A nanobody against a DUF1330 protein

The target was a DUF1330 domain-containing protein from Bacteroidota, possibly a single domain of it: MNLHNQISPTPDQLKALMALPKDQPVVMLNILKFNGEEGKAAYQRYLQNAMPFVKKSEGKLIWKGKALHTVIGDPDDQPDVFLLVEYPSIAHFLAMVADPGYQEVAKDRTLGLKYGGLIASGKDVAIW

The starting nanobody, numbered sequentially rather than by an antibody scheme, was: EVQLVESGGGLVQAGGSLRLSCVASGIDFSTSFLAWYRQPPGNERDWVATIIESYPLYADSVKGRFTVSRDNAKNTLYLQMNSLEPEDTATYYCWDAQSKIWGQGTLVTVSS

The predicted pose of the binder on its target:
């Protein structure tokens, strides 16, 4: 998986996200690399200002962790932080992203990240 | 080249009903992220309802009274407003999140 300079979805990625079932819970896996210390500060500002919009969309930060070491994989582009944010549905997540107030606040996310991978995952126990 | 044009606003008595329309052009309407917002006099714009394809979401203040829907053949987003209250008085705007375009708004006044 190549996250180099990836911060925003492509139109095709967004269209594919919209094609997923919209009435099922989703966990958004965030894979974050900051633009140095200034980038880390900008991302912290983004999180602080974005939290009202996350809560309005019934989102919950259910896990966060610092990346300590790449045990398996290419260490050259190790992330800094992982976040798991749960939404009741993809529609709740998309409604937040669509909000013009959120889009204004999200400018700090763009400033903060060298890359920001984002993967929608299901809570379906039928993995296999 | 994206345009959103709202209509259907007007003066209505409390308890009444009104249907707003937003005609869109220049977008892929069937997969669009469309929403209704409203701006009460002297206040900021507030979210009302969002429809993502055919899945609707509502602000708590309008749940059960308002219904958002769309007609892809007519490129039109609708807001059916029932059991109107004076607090619903606002200019109502259509928003397309992909193009980041607002409509011009349509004024709804609910009298007691």

The site centered on a helical stretch of the target bearing Ala91, His92, Leu94, Ala95 and Ala98, followed by Asp99 and Pro100, with Met18 and Lys22 alongside. The nanobody met it with all three CDRs and some framework residues. All structures and outcomes here came from computation, and no binding was measured. Each mutant was built on, and compared with, the best design so far, the incumbent.

1. We began with F33I in CDR1, where Phe33 lay against the target's Leu14, Met18, Leu94 and Ala98. Once it was in the sequence, predicted affinity was higher, and this mutant became the incumbent. Ile33 gave up Leu14 but kept the others. A compact, branched side chain may have suited this hydrophobic patch better than a ring.

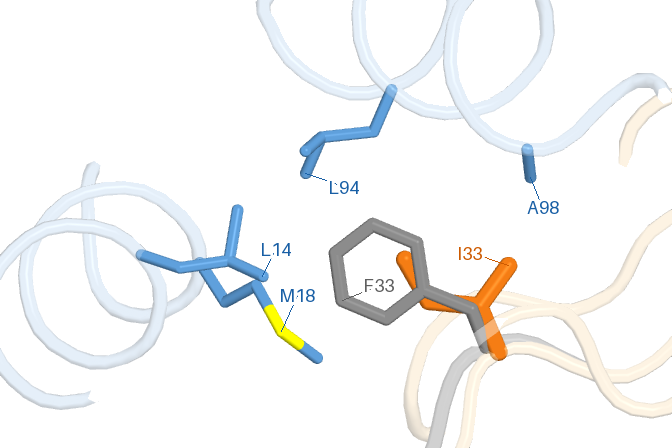
F33I beside Leu14, Met18, Leu94 and Ala98, with the old side chain gray, the new one orange and target residues blue. These views use one predicted model apiece and draw its polar contacts as dashes; only those that persist from model to model count as bonds in the text.

2. Next came T50N/A97M/K100L. Thr50 in CDR2 rested on the target's Ala95, while in CDR3 Ala97 met target Ala98 and Lys100 grazed target Gln103. Modeling suggested that the binder lost much of its affinity. No reliable complex emerged, and no single substitution could be blamed.

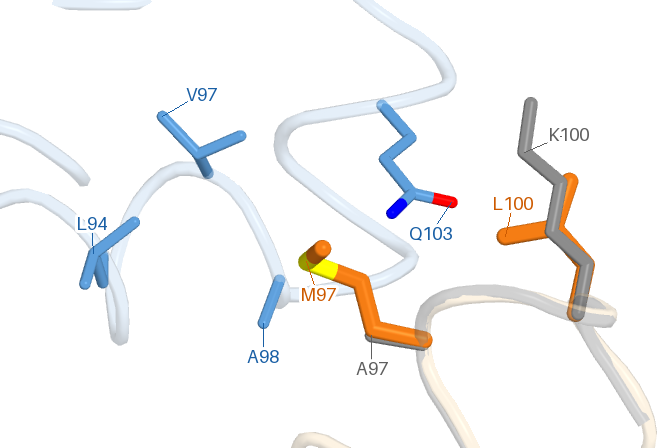
A97M and K100L, laid onto the earlier design's pose, near target Leu94, Val97, Ala98 and Gln103.

3. In I52H/Y55E/W95Y, the outgoing CDR2 residues covered the target's Ala91, Leu94 and Ala95 (Ile52) and Lys22 and Ala91 (Tyr55). Trp95 in CDR3 hydrogen-bonded to the target's Ala98 backbone and leaned on Pro100. The complex was predicted to form far less readily. Its geometry was uncertain, though putting polar groups on largely nonpolar surface could have contributed.

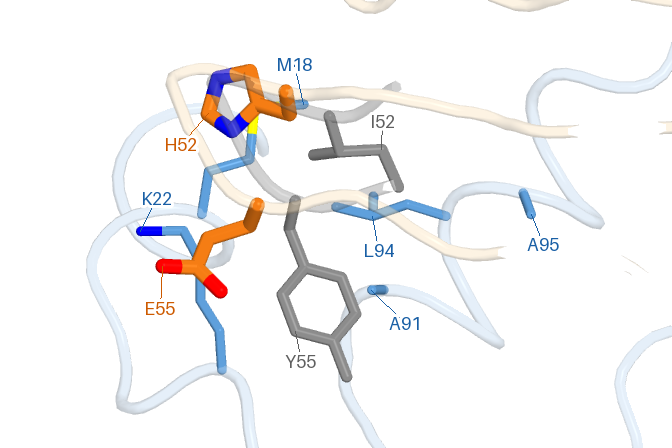
I52H and Y55E with target Met18, Lys22, Ala91, Leu94 and Ala95.

4. E53Y replaced a CDR2 glutamate that formed a salt bridge with the target's Lys22. For modeled binding, it was strongly detrimental. Tyr53 settled against target Met18, but that packing apparently could not repay the lost charge pair.

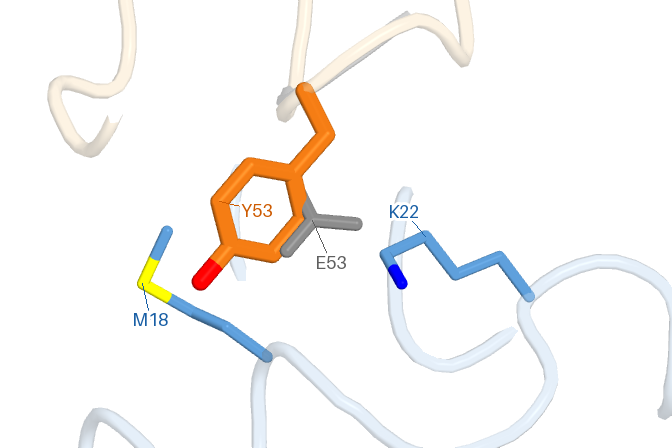
E53Y with target Met18 and Lys22.

5. T50R changed only the threonine resting on the target's Ala95. With it in place, computed affinity was much lower. The binder had no dependable placement, perhaps because a long, charged side chain could not fit against that small methyl group.

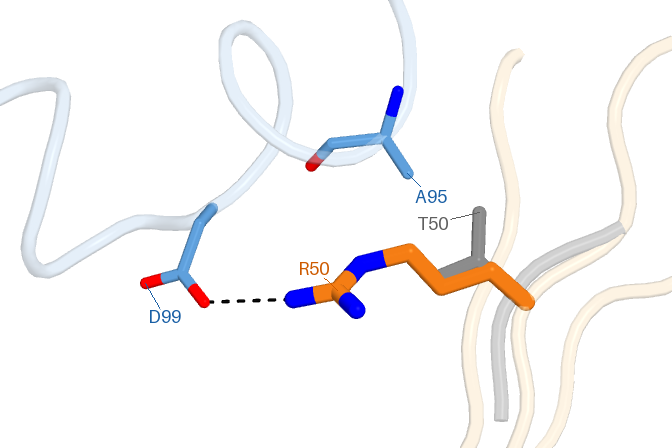
T50R with target Ala95 and Asp99.

6. T31L/L57M/W95L altered every CDR. Thr31 brushed the target's Met18, Leu57 sat on its Ala91 and His92, and Trp95 held its Ala98 and Pro100. Modeling suggested a large loss of affinity. There was no trustworthy structure to inspect, although leucine could not have supplied the tryptophan's hydrogen bond.

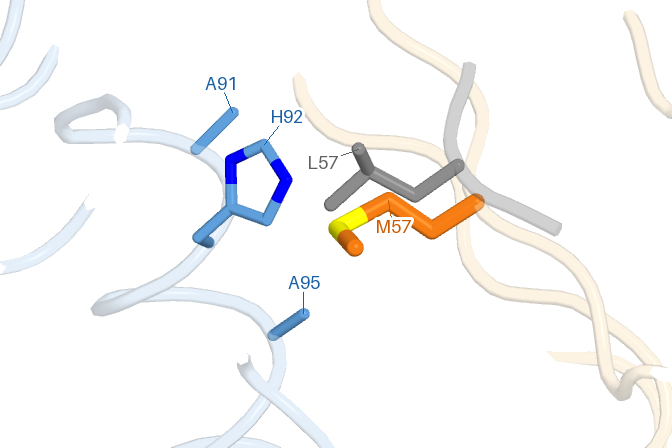
L57M with target Ala91, His92 and Ala95.

7. T50A returned to the threonine over the target's Ala95. The modeled complex formed less readily. Ala50 made no lasting contact with the target. Taken with the arginine result, this suggested a small space that threonine filled and alanine left partly empty.

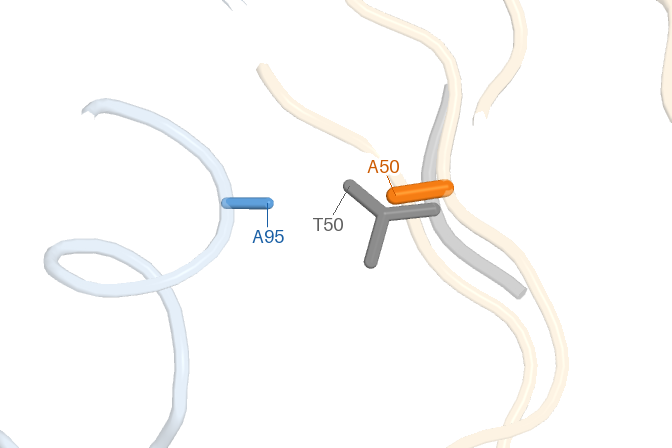
T50A with target Ala95.

8. I33L/I52L/W95P exchanged both isoleucines flanking the target's Leu94, along with the tryptophan on its Ala98 and Pro100. For predicted binding, the combination was highly detrimental. No convincing arrangement was found. Proline might have distorted the base of CDR3, but the leucines were never tested separately.

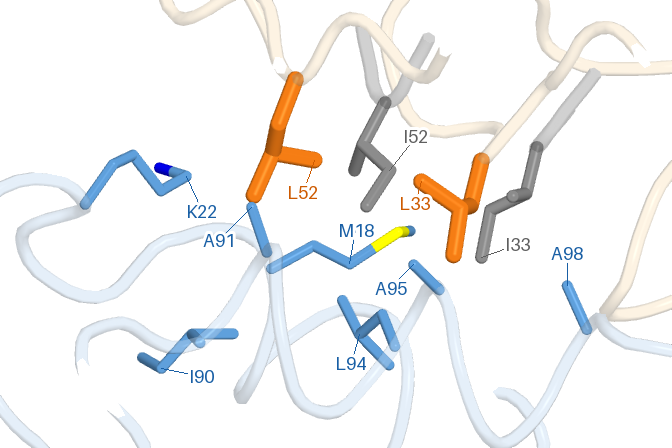
I33L and I52L with target Met18, Lys22, Ala91, Leu94 and Ala98.

9. T31P changed a CDR1 residue that only skimmed the target's Met18. Once it was in the sequence, expected affinity was higher, and the mutant took over as incumbent. Pro31 made no steady target contact, though the binder's Tyr55 regained one with target Asp23. The contacts explained little; proline may have stiffened the loop in a useful shape.

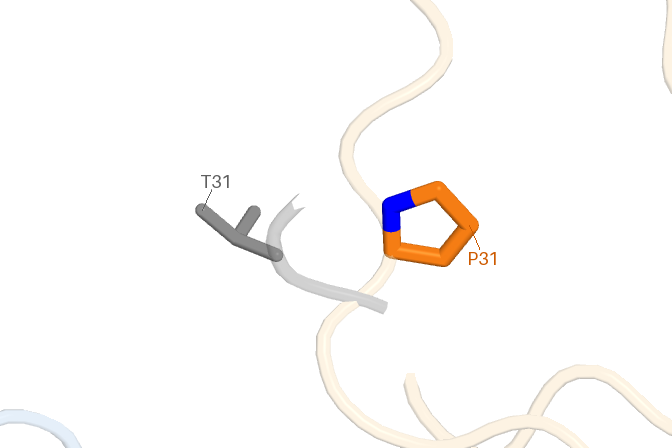
T31P, with the old binder laid onto the new pose and no target residue close enough to draw.

10. L57K replaced the CDR2 leucine on the target's Ala91 and His92. Modeling suggested that affinity fell sharply. Lys57 touched Ala91 and Ala95 instead. The binder's Tyr37 lost its hydrogen bond to target Asp99, and Thr50 left Ala95, while Pro31 and Ala97 found new partners. The long, charged side chain seemed to have shifted the whole interface.

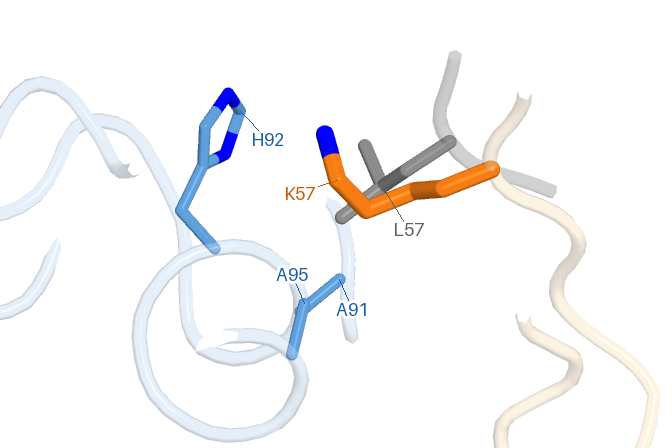
L57K with target Ala91, His92 and Ala95.

11. S32W substituted a CDR1 serine with no regular target contact. The complex was predicted to form less readily. Trp32 barely reached the target's Met18, and the binder's Glu53 lost its own packing there, so the bulky ring probably disturbed more than it added.

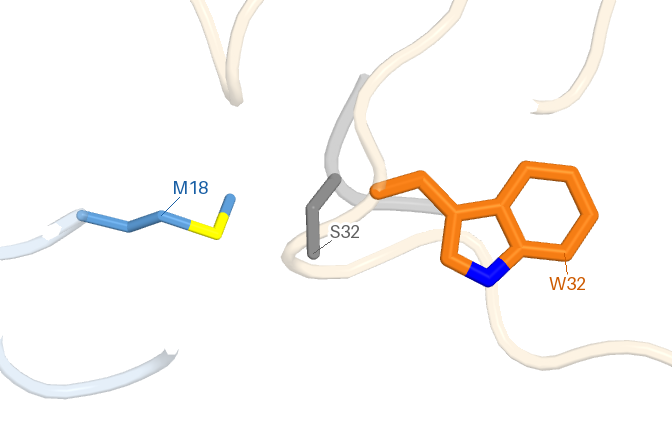
S32W with target Met18.

12. S32I/L57T/W95L changed that same serine, the leucine on target Ala91 and His92, and the tryptophan on target Ala98 and Pro100. For computed binding, it was severely detrimental. Ile32 reached target Met18 and Thr57 kept the leucine's partners, but Leu95 retained only Pro100. The binder's Ile33, Tyr55 and Ala97 also shed contacts, while its Lys63 paired with target Glu58. The missing backbone hydrogen bond was one plausible cause.

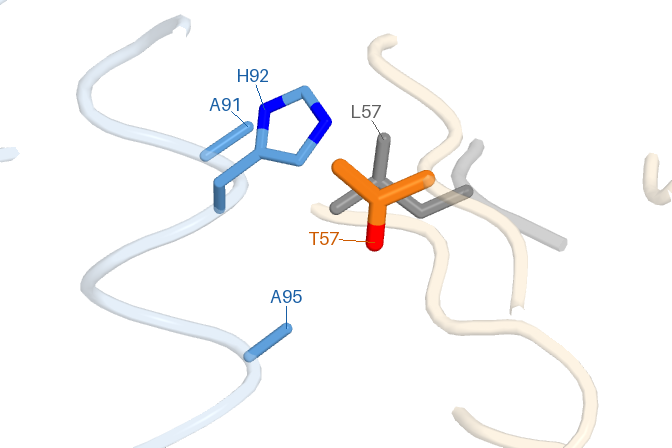
L57T with target Ala91, His92 and Ala95.

13. S32A/I52V/L57V again changed Ser32, along with Ile52, then on the target's Lys22, Ala91 and Leu94, and Leu57, on its Ala91 and His92. With these in place, predicted affinity was higher, and the mutant became the incumbent. Ala32 grazed target Met18, Val52 added Met18, and Val57 added Ala95. Shorter side chains may have let CDR2 sit closer, though none could be credited alone. The binder's Lys63 bridged to target Glu58, with its Asp60 near that like charge, but both features had also appeared in the previous mutant.

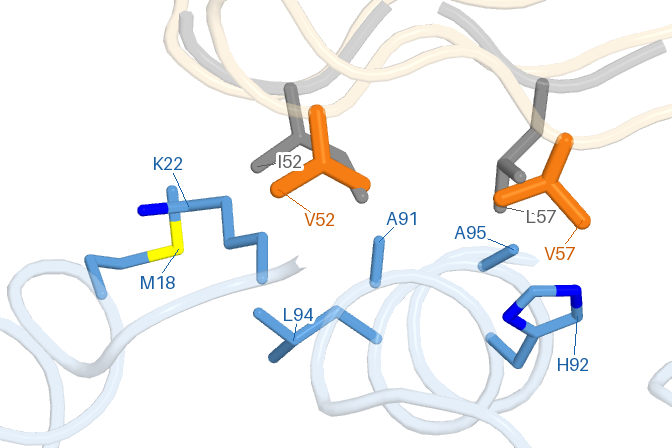
I52V and L57V with target Met18, Lys22, Ala91, His92, Leu94 and Ala95.

14. Y55N replaced a tyrosine that by now touched only the target's Lys22. Modeling suggested that the binder roughly retained its affinity, and the incumbent stayed. Asn55 kept the contact, so the ring appeared dispensable.

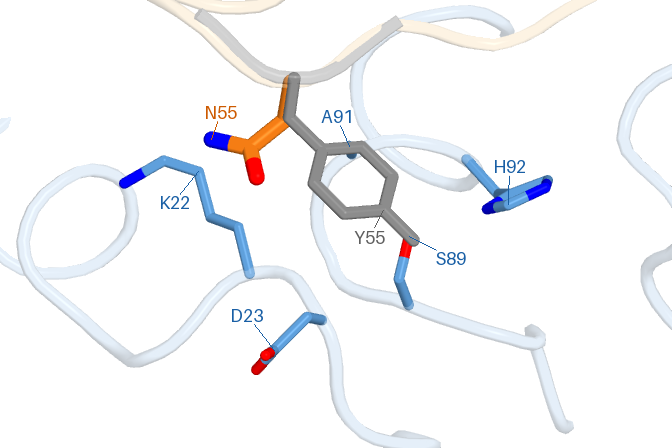
Y55N with target Lys22, Asp23, Ser89, Ala91 and His92.

15. W95V changed only the tryptophan that engaged the target's Ala98 backbone and Pro100. The modeled complex formed less readily. Val95 held neither partner, presumably because it lacked both the reach and the hydrogen-bond donor of the indole ring.

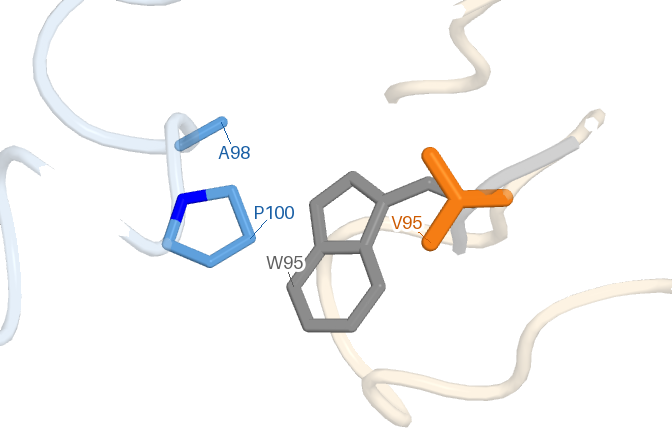
W95V with target Ala98 and Pro100.

16. E53D/V57R/K100S altered the glutamate on target Met18 and Lys22, the valine on target Ala91, His92 and Ala95, and the lysine near target Gln103. For predicted binding, this was very detrimental. No credible complex remained. Arg57 recalled the earlier lysine there, but the shortened acid could also have mattered.

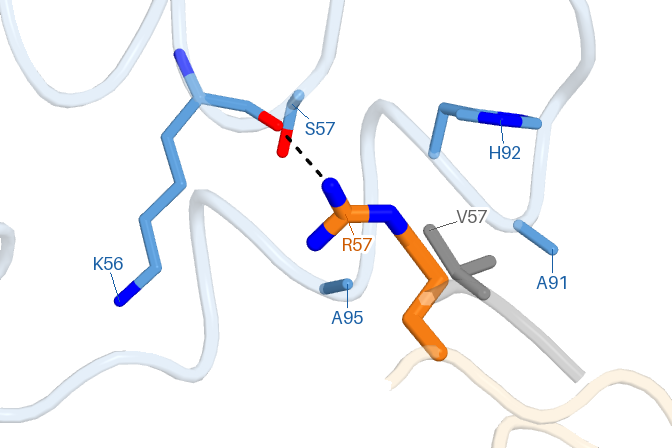
V57R with target Lys56, Ser57, Ala91, His92 and Ala95.

17. V52F replaced the valine nestled among the target's Met18, Lys22, Ala91 and Leu94. Once it was in the sequence, computed affinity was lower. Phe52 lost Ala91 while keeping the rest, suggesting that the ring was too large to seat as well.

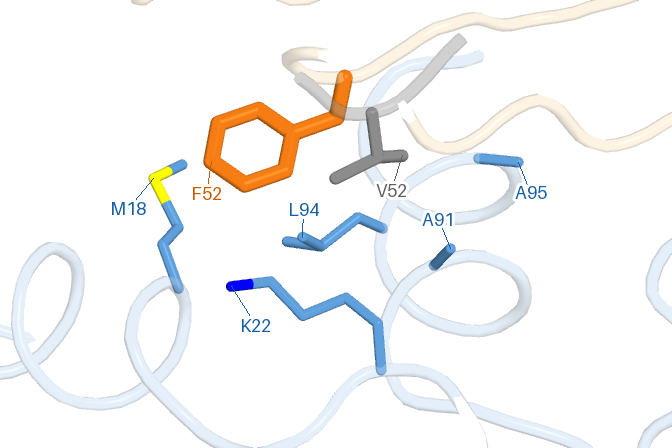
V52F with target Met18, Lys22, Ala91, Leu94 and Ala95.

18. A97G removed the CDR3 methyl group resting on the target's Ala98. Modeling suggested that affinity was about unchanged, and the substitution was not kept. Gly97 only brushed target Ala98 and Gln103, so the methyl evidently contributed little.

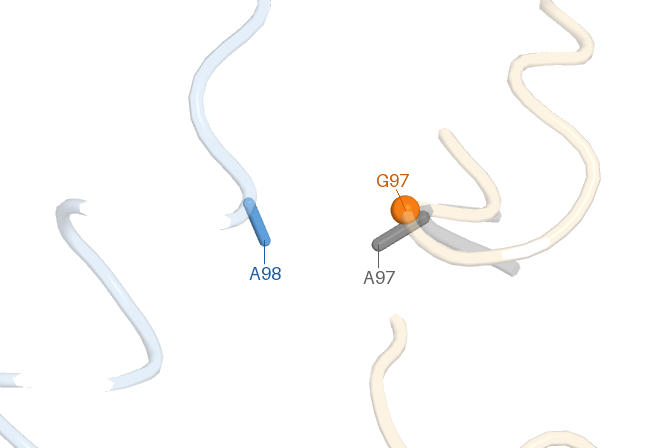
A97G with target Ala98.

The best design overall was mutant 13, carrying T31P/S32A/F33I/I52V/L57V. It had a confidently modeled interface and was predicted to bind far better than the start: EVQLVESGGGLVQAGGSLRLSCVASGIDFSPAILAWYRQPPGNERDWVATIVESYPVYADSVKGRFTVSRDNAKNTLYLQMNSLEPEDTATYYCWDAQSKIWGQGTLVTVSS

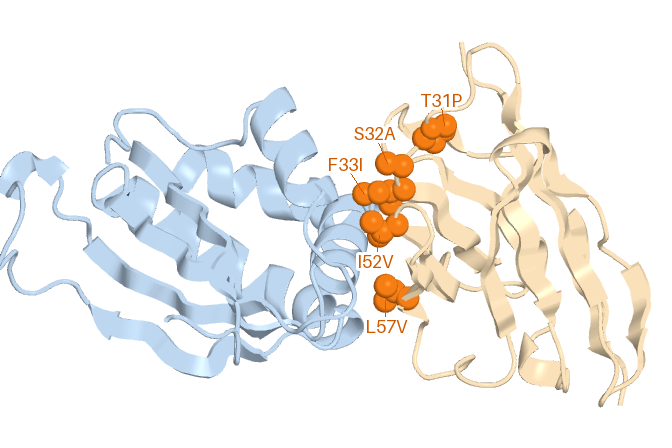
The final complex, with the target pale blue, the binder pale orange and side chains differing from the start as orange spheres.

For this target, the predictions favored compact, branched side chains on the surface formed by Met18, Ala91, Leu94 and Ala95: isoleucine at binder position 33, threonine at 50, and valine at 52 and 57. They also favored keeping Glu53 paired with target Lys22 and Trp95 bonded to the target's Ala98 backbone. Framework Tyr37 and Trp102, never varied, completed the modeled contact around target Asp99 and Pro100. In CDR1, proline at 31 and a small residue at 32 were preferred, while 55 and 97 tolerated the smaller residues tried alone. The predictions argued against long positive side chains at 50 or 57, bulky rings at 32 or 52, trimming 50 to alanine, and giving up either the salt bridge at 53 or the tryptophan at 95.